User: What strikes me about this target is a tryptophan sitting in the middle of its binding site. The target is the lysozyme inhibitor LprI-like N-terminal domain-containing protein from Roseobacteraceae, and the binder is an 86-residue minibinder. Here are the two sequences I'm starting from.
Target: MRIALLAVMLAGPVAAQERVFDASVAEACLESVGVSGAFEDCVGQAAERCMDETDGGQTTAGMSQCLQAEAQWWDTVLNATYGELLAFSKEADAANGVEVPSQETALRDMQRAWIGYRDAKCGFERSQWGRGSGAGPAVAACLMEETAQQARVLKSALPE
Starting binder: MTLQEVLDEFLEEMYGYIEKVAEVSEELAEELEELVEKHKALMEGIIEELEEAPDQGIAIRYVHFRNWLMYKEVMRKINEWRRANQ
How does the binder use that tryptophan?

Reply: That is the target's Trp129. The binder's third helix lies against it, with Ile58, Arg61, Tyr62 and Phe65 all touching it. Further along the same helix the contacts turn polar: Arg66 hydrogen-bonds to the target's Gln58, Lys72 pairs with Glu145, Arg76 with Glu48, and Arg83 with Asp41. One binder residue looks out of place, since Glu73 sits near the target's Glu48 and Asp52, acid facing acid. Bear in mind that these structures are models, and that whether a mutation helps, harms or does nothing to binding is also a computed judgement, not a measurement.

User: Take the starting design as the template. Does Gly16Asp, in the first helix, weaken or strengthen binding to the target?

Reply: It weakens it, by prediction, so the template stays. Gly16 has no steady contact with the target, and the mutant gives no reliable pose. The contacts therefore don't explain the loss; a new charge and extra bulk in the first helix may simply suit the binder poorly.

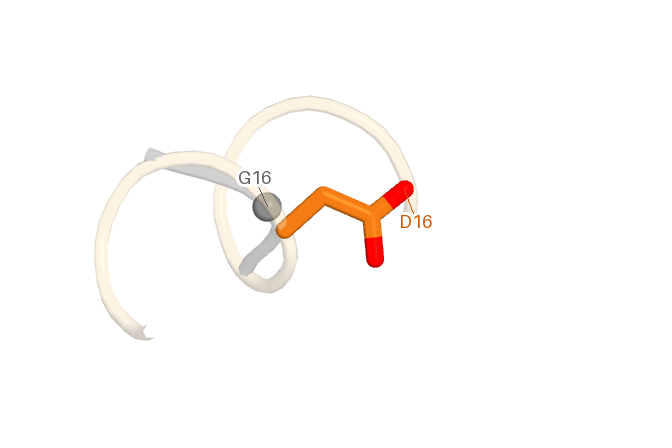
Gly16Asp, with the old side chain in gray and the new one in orange; no target residue is close enough to be drawn. Dashes in these pictures mark polar contacts in a single prediction; the text counts only contacts that most of the models share.

User: Next, a double mutant on the third helix. True or false: Arg61Tyr/Arg76Leu makes the binder a weaker binder of the target?

Reply: True, it is predicted to become weaker, and the template is kept. Arg61 hydrogen-bonds to the backbone of the target's Gln128 and lies against Trp129, while Arg76 pairs with Glu48. The mutant has no dependable pose. Losing two positive charges beside an acidic target is a likely cause, but the two mutations can't be separated.

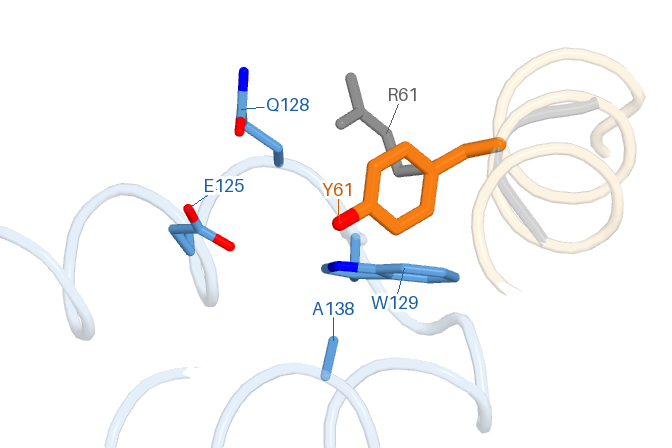
Arg61Tyr, shown with the target's Glu125, Gln128, Trp129 and Ala138.

User: Arg66Lys keeps the positive charge. Will it let the binder engage the target more strongly?

Reply: No, much less strongly, according to the prediction, so the template doesn't change. Arg66 hydrogen-bonds to both the side chain and the backbone of the target's Gln58 and rests on Met63. With lysine the model doesn't settle on a binding pose. Charge alone seems not to be enough here; arginine's larger polar group probably matters.

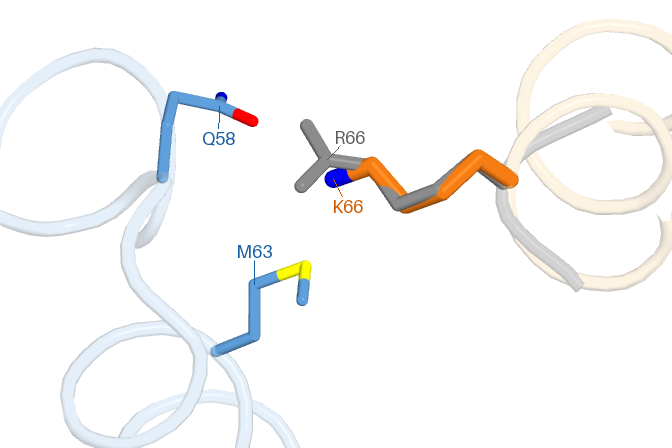
Arg66Lys, shown with the target's Gln58 and Met63.

User: Does the Arg66Gln/Glu73Gly variant represent an improvement in binding to the target?

Reply: No, a predicted regression, and the template stands. Gln66 is polar but shorter and uncharged, so it may not replace arginine at Gln58 and Met63. Gly73 removes the acid near the target's Glu48 and Asp52, yet any relief from that doesn't rescue the pair. The pose is uncertain, so the blame can't be divided.

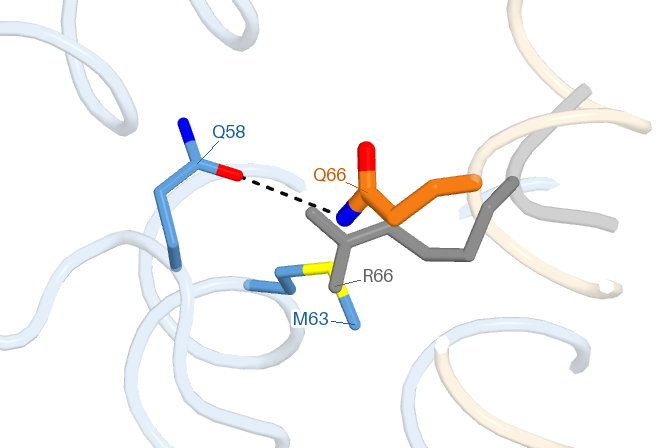
Arg66Gln, shown with the target's Gln58 and Met63.

User: Explain how Arg61Gly/Glu80Arg changes binding to the target.

Reply: It erodes predicted binding, and badly; the template remains. Gly61 has no side chain to reach the target's Gln128 or cover Trp129, which is the likelier source of trouble. Glu80 makes only a marginal contact with Gln45, so there was little to lose there, though the effect of Arg80 isn't isolated. This mutant, too, lacks a trustworthy pose.

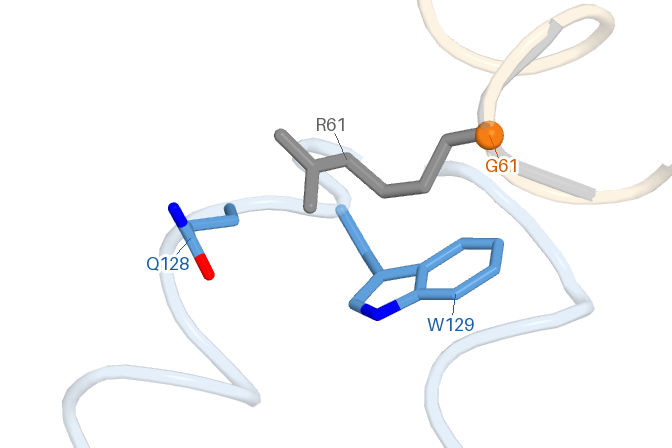
Arg61Gly, shown with the target's Gln128 and Trp129.

User: If it isn't too much trouble, could you let me know whether His64Asn is likely to hurt the interaction with the target?

Reply: Yes, it likely hurts it, and the predicted drop is large, so the template is unchanged. His64 is on the third helix but has no steady contact with the target. Nothing at the interface accounts for the result. Asparagine tends to be less comfortable within a helix, so the harm may come through the binder's own fold.

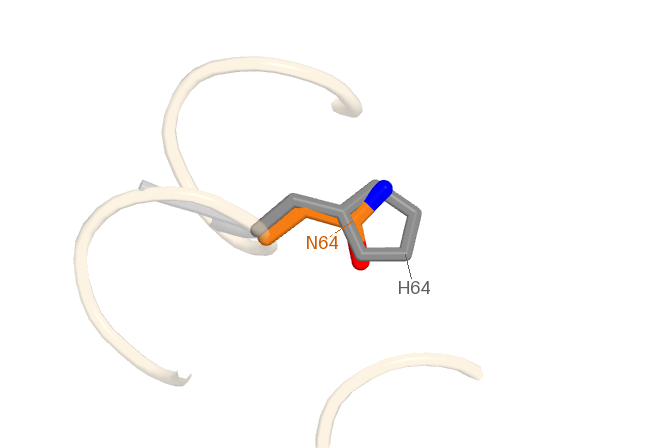
His64Asn; no target residue is close enough to be drawn.

User: Now the start of the first helix. Does Leu3Pro weaken or strengthen binding to the target?

Reply: It weakens it greatly in the prediction, and the template carries on as before. Leu3 doesn't steadily touch the target either, so no lost contact explains this. Proline fits poorly inside helices, and leucine is greasy, so the mutation may disturb how the binder folds.

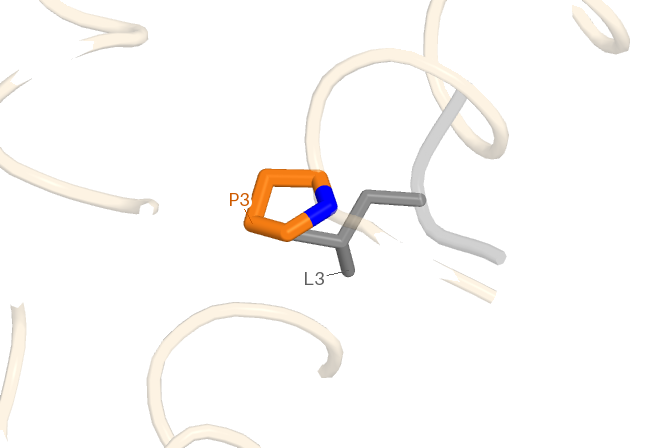
Leu3Pro; no target residue is close enough to be drawn.

User: Back to the tryptophan. True or false: Ile58Arg/Phe65Leu makes the binder a weaker binder of the target?

Reply: True, it becomes far weaker by prediction, and the template holds. Ile58 lies on the target's Trp129, and Phe65 covers Trp129, Pro137, Ala138 and Ala141. The mutant puts a charge at the first position and a smaller, non-aromatic side chain at the second. Both probably suit this greasy patch less well, but which one costs more is unknown.

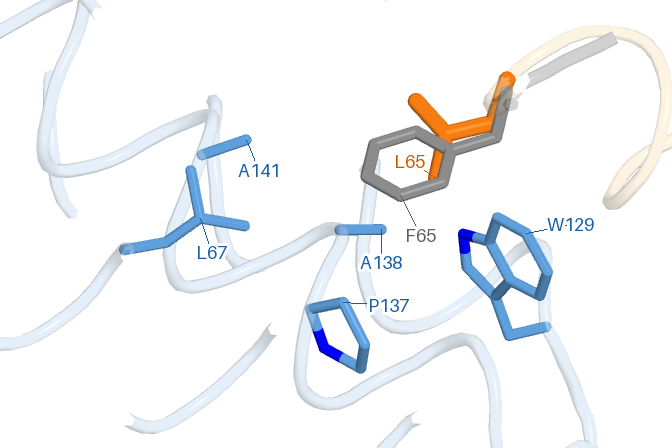
Phe65Leu, shown with the target's Leu67, Trp129, Pro137, Ala138 and Ala141.

User: Will Arg66Phe/Glu73Lys let the binder engage the target more strongly?

Reply: No, far less strongly, the model predicts, leaving the template in place. Phe66 could still meet Met63 but can't hydrogen-bond to Gln58 through its side chain. Lys73 swaps an acid for a base near the target's Glu48 and Asp52, which looks sensible on charge, yet the mutant as a whole fails to give a convincing pose.

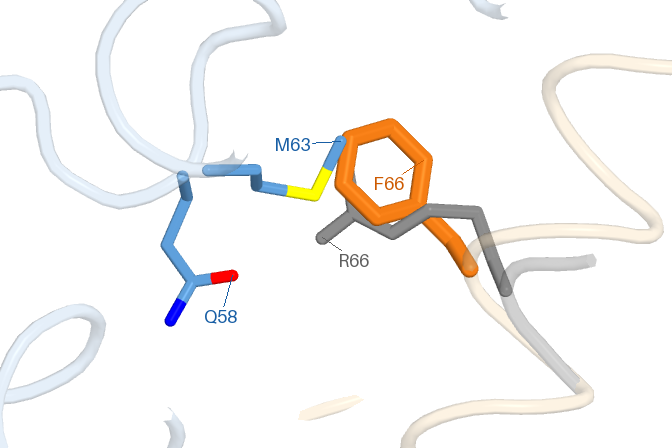
Arg66Phe, shown with the target's Gln58 and Met63.

User: Does the Tyr62Phe/Glu73Arg variant represent an improvement in binding to the target?

Reply: Yes, a predicted improvement, and this mutant becomes the template. Arg73 now forms salt bridges with the target's Glu48 and Asp52, where Glu73 had set like charges together. Phe62 keeps Thr60, Trp129 and Gly134 but gives up Met63, which Phe65 picks up. Arg61 loses its hydrogen bond to Gln128. The charge reversal is the likeliest benefit, though the mutations weren't tried apart.

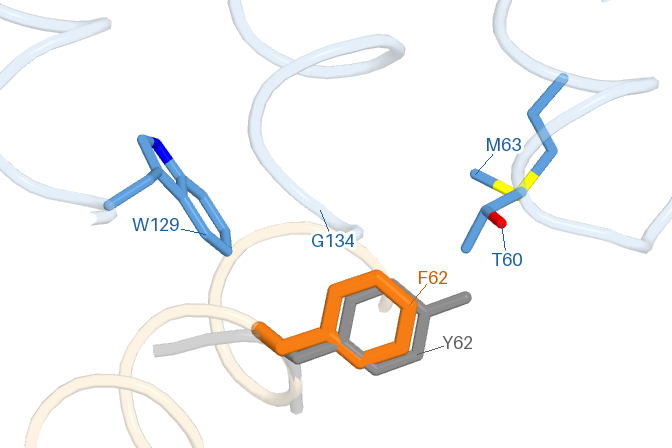
Tyr62Phe, shown with the target's Thr60, Met63, Trp129 and Gly134.

User: On that new template, explain how Arg66Glu/Asn79Gln changes binding to the target.

Reply: It erodes predicted binding severely, so the Phe62/Arg73 template stays. Glu66 reverses the charge of the residue that held Gln58. Asn79 hydrogen-bonds to the target's Asp41, and the longer glutamine may not fit the same spot. No firm pose emerges, and the two effects remain tangled.

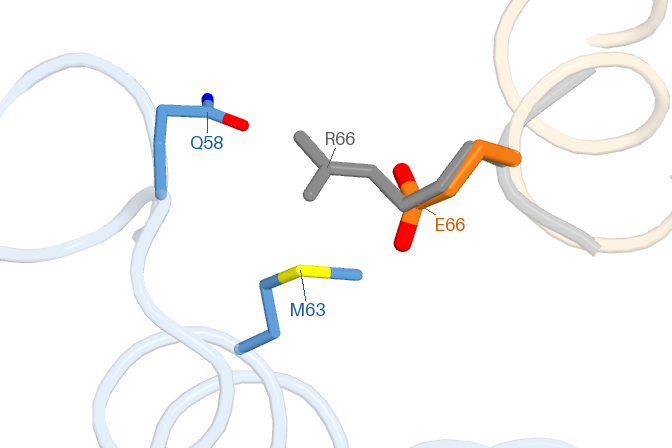
Arg66Glu, shown with the target's Gln58 and Met63.

User: And could you let me know, if it isn't a bother, whether Arg66Met alone is likely to hurt the interaction with the target?

Reply: Yes, it likely hurts it, again by a wide predicted margin, and the template is retained. Methionine could plausibly suit the target's Met63, but its side chain lacks the polar group that arginine offers Gln58. As a single mutation, it suggests that grease can't stand in for arginine here.

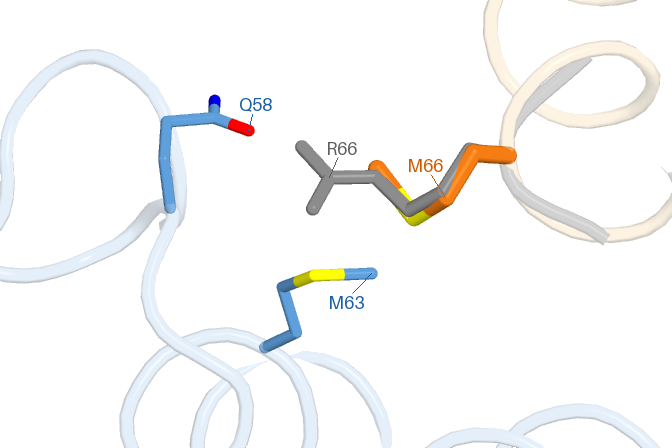
Arg66Met, shown with the target's Gln58 and Met63.

User: Does Tyr71Lys weaken or strengthen binding to the target?

Reply: It strengthens it, by a large predicted step, and the mutant becomes the template. Yet neither Tyr71 nor Lys71 has a steady contact with the target. The one recorded change is that the neighboring Trp68 now also touches Ala141. That seems too small to explain the whole gain, so the cause stays open.

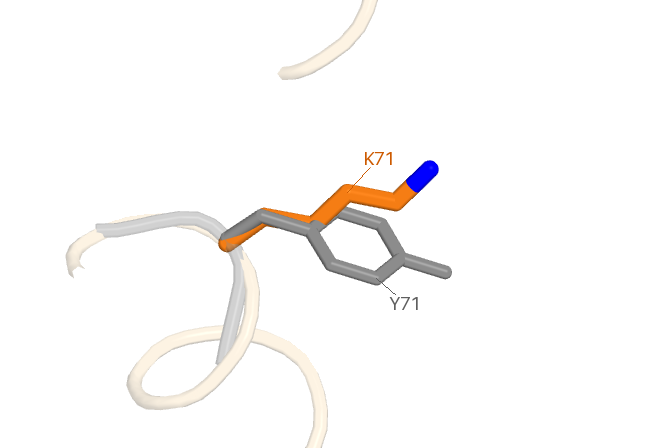
Tyr71Lys; no target residue is close enough to be drawn.

User: True or false: Ala53Asp, in a loop, makes the binder a weaker binder of the target?

Reply: False; its predicted binding barely shifts, and the template is left as it is. Position 53 has no steady contact with the target before or after the mutation, which fits a neutral result.

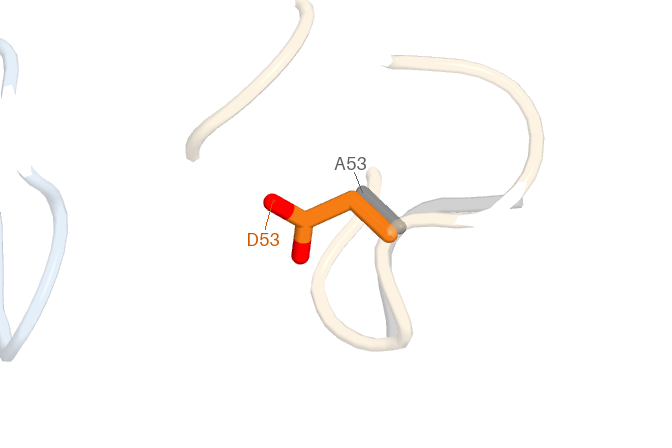
Ala53Asp; no target residue is close enough to be drawn.

User: Will Lys72Glu let the binder engage the target more strongly?

Reply: No, far less strongly, by prediction, so the template with Lys71 persists. Lys72 makes a salt bridge with the target's Glu145 and hydrogen-bonds to the backbone of Val43. Glu72 instead places like charge near Glu145. Arg76 takes up a hydrogen bond to Val43's backbone, but that evidently doesn't compensate. Charge repulsion is the natural inference.

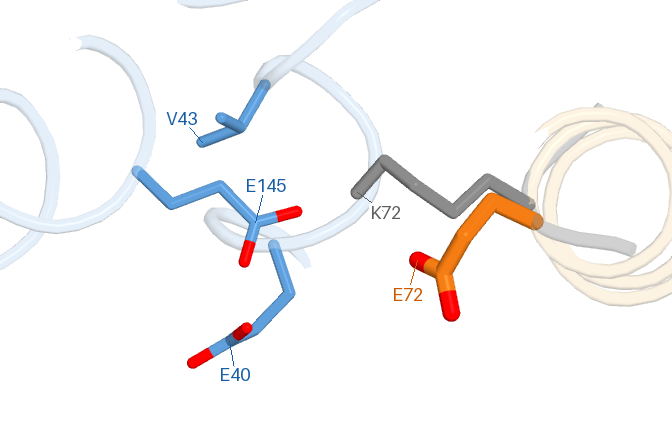
Lys72Glu, shown with the target's Glu40, Val43 and Glu145.

User: Does the Leu7Phe/Phe62His variant represent an improvement in binding to the target?

Reply: Yes, a predicted improvement, and the mutant replaces the template. It isn't obvious from the contacts: His62 keeps Trp129 but drops Thr60 and Gly134, and Arg66 loses its bond to Gln58's side chain while keeping the one to its backbone. Leu42, on the second helix, gains Gln58. Phe7 has no steady contact with the target, so any help from it would be indirect, and the two mutations can't be credited separately.

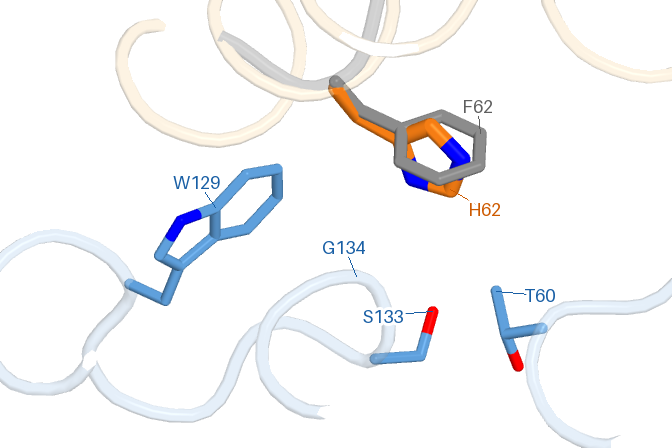
Phe62His, shown with the target's Thr60, Trp129, Ser133 and Gly134.

User: Where does that leave the design?

Reply: That last mutant is the overall best, predicted to bind far better than the start, with a confident modelled interface. It carries Leu7Phe, Tyr62His, Tyr71Lys and Glu73Arg.
Final design: MTLQEVFDEFLEEMYGYIEKVAEVSEELAEELEELVEKHKALMEGIIEELEEAPDQGIAIRHVHFRNWLMKKRVMRKINEWRRANQ

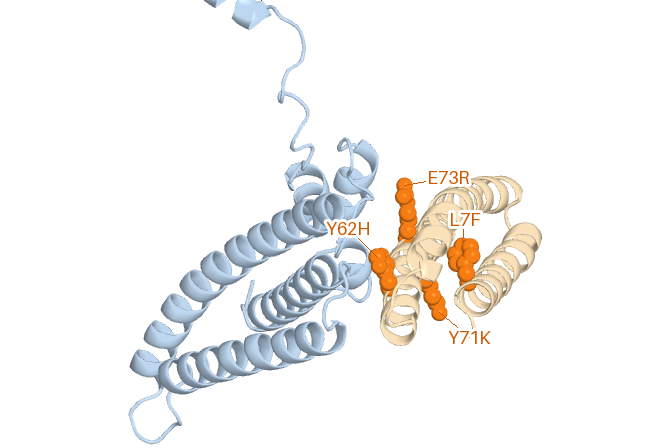
The whole final complex, with the target in pale blue, the binder in pale orange and the side chains that differ from the start as orange spheres.

User: So what does this target want from a binder?

Reply: The predictions favor a third helix with a greasy end and a basic end. Around the target's Trp129, keep Ile58 and Phe65; replacing them together with arginine and leucine is costly, though neither is tested alone. Position 62 tolerates an aromatic ring, with tyrosine, phenylalanine and histidine all appearing in working templates.

Arg66 is the clearest requirement: lysine and methionine each fail alone, and glutamine, phenylalanine and glutamate fail in pairs. Arg61 also looks worth keeping, but both of its replacements came with a second mutation.

Toward the target's acids, favor positive charge: Lys72 for Glu145, Arg73 for Glu48 and Asp52, Arg76 for Glu48, and Arg83 for Asp41. Avoid an acid at 72, the best-isolated charge lesson. At 73, arginine appears in a gain while lysine and glycine appear in losses, always alongside another mutation. Asn79 suits Asp41, though its glutamine swap isn't isolated.

Finally, don't ignore residues away from the interface. Leu3Pro, Gly16Asp and His64Asn are predicted to hurt without losing a steady contact, Tyr71Lys to help without making one, and Ala53Asp to make little difference.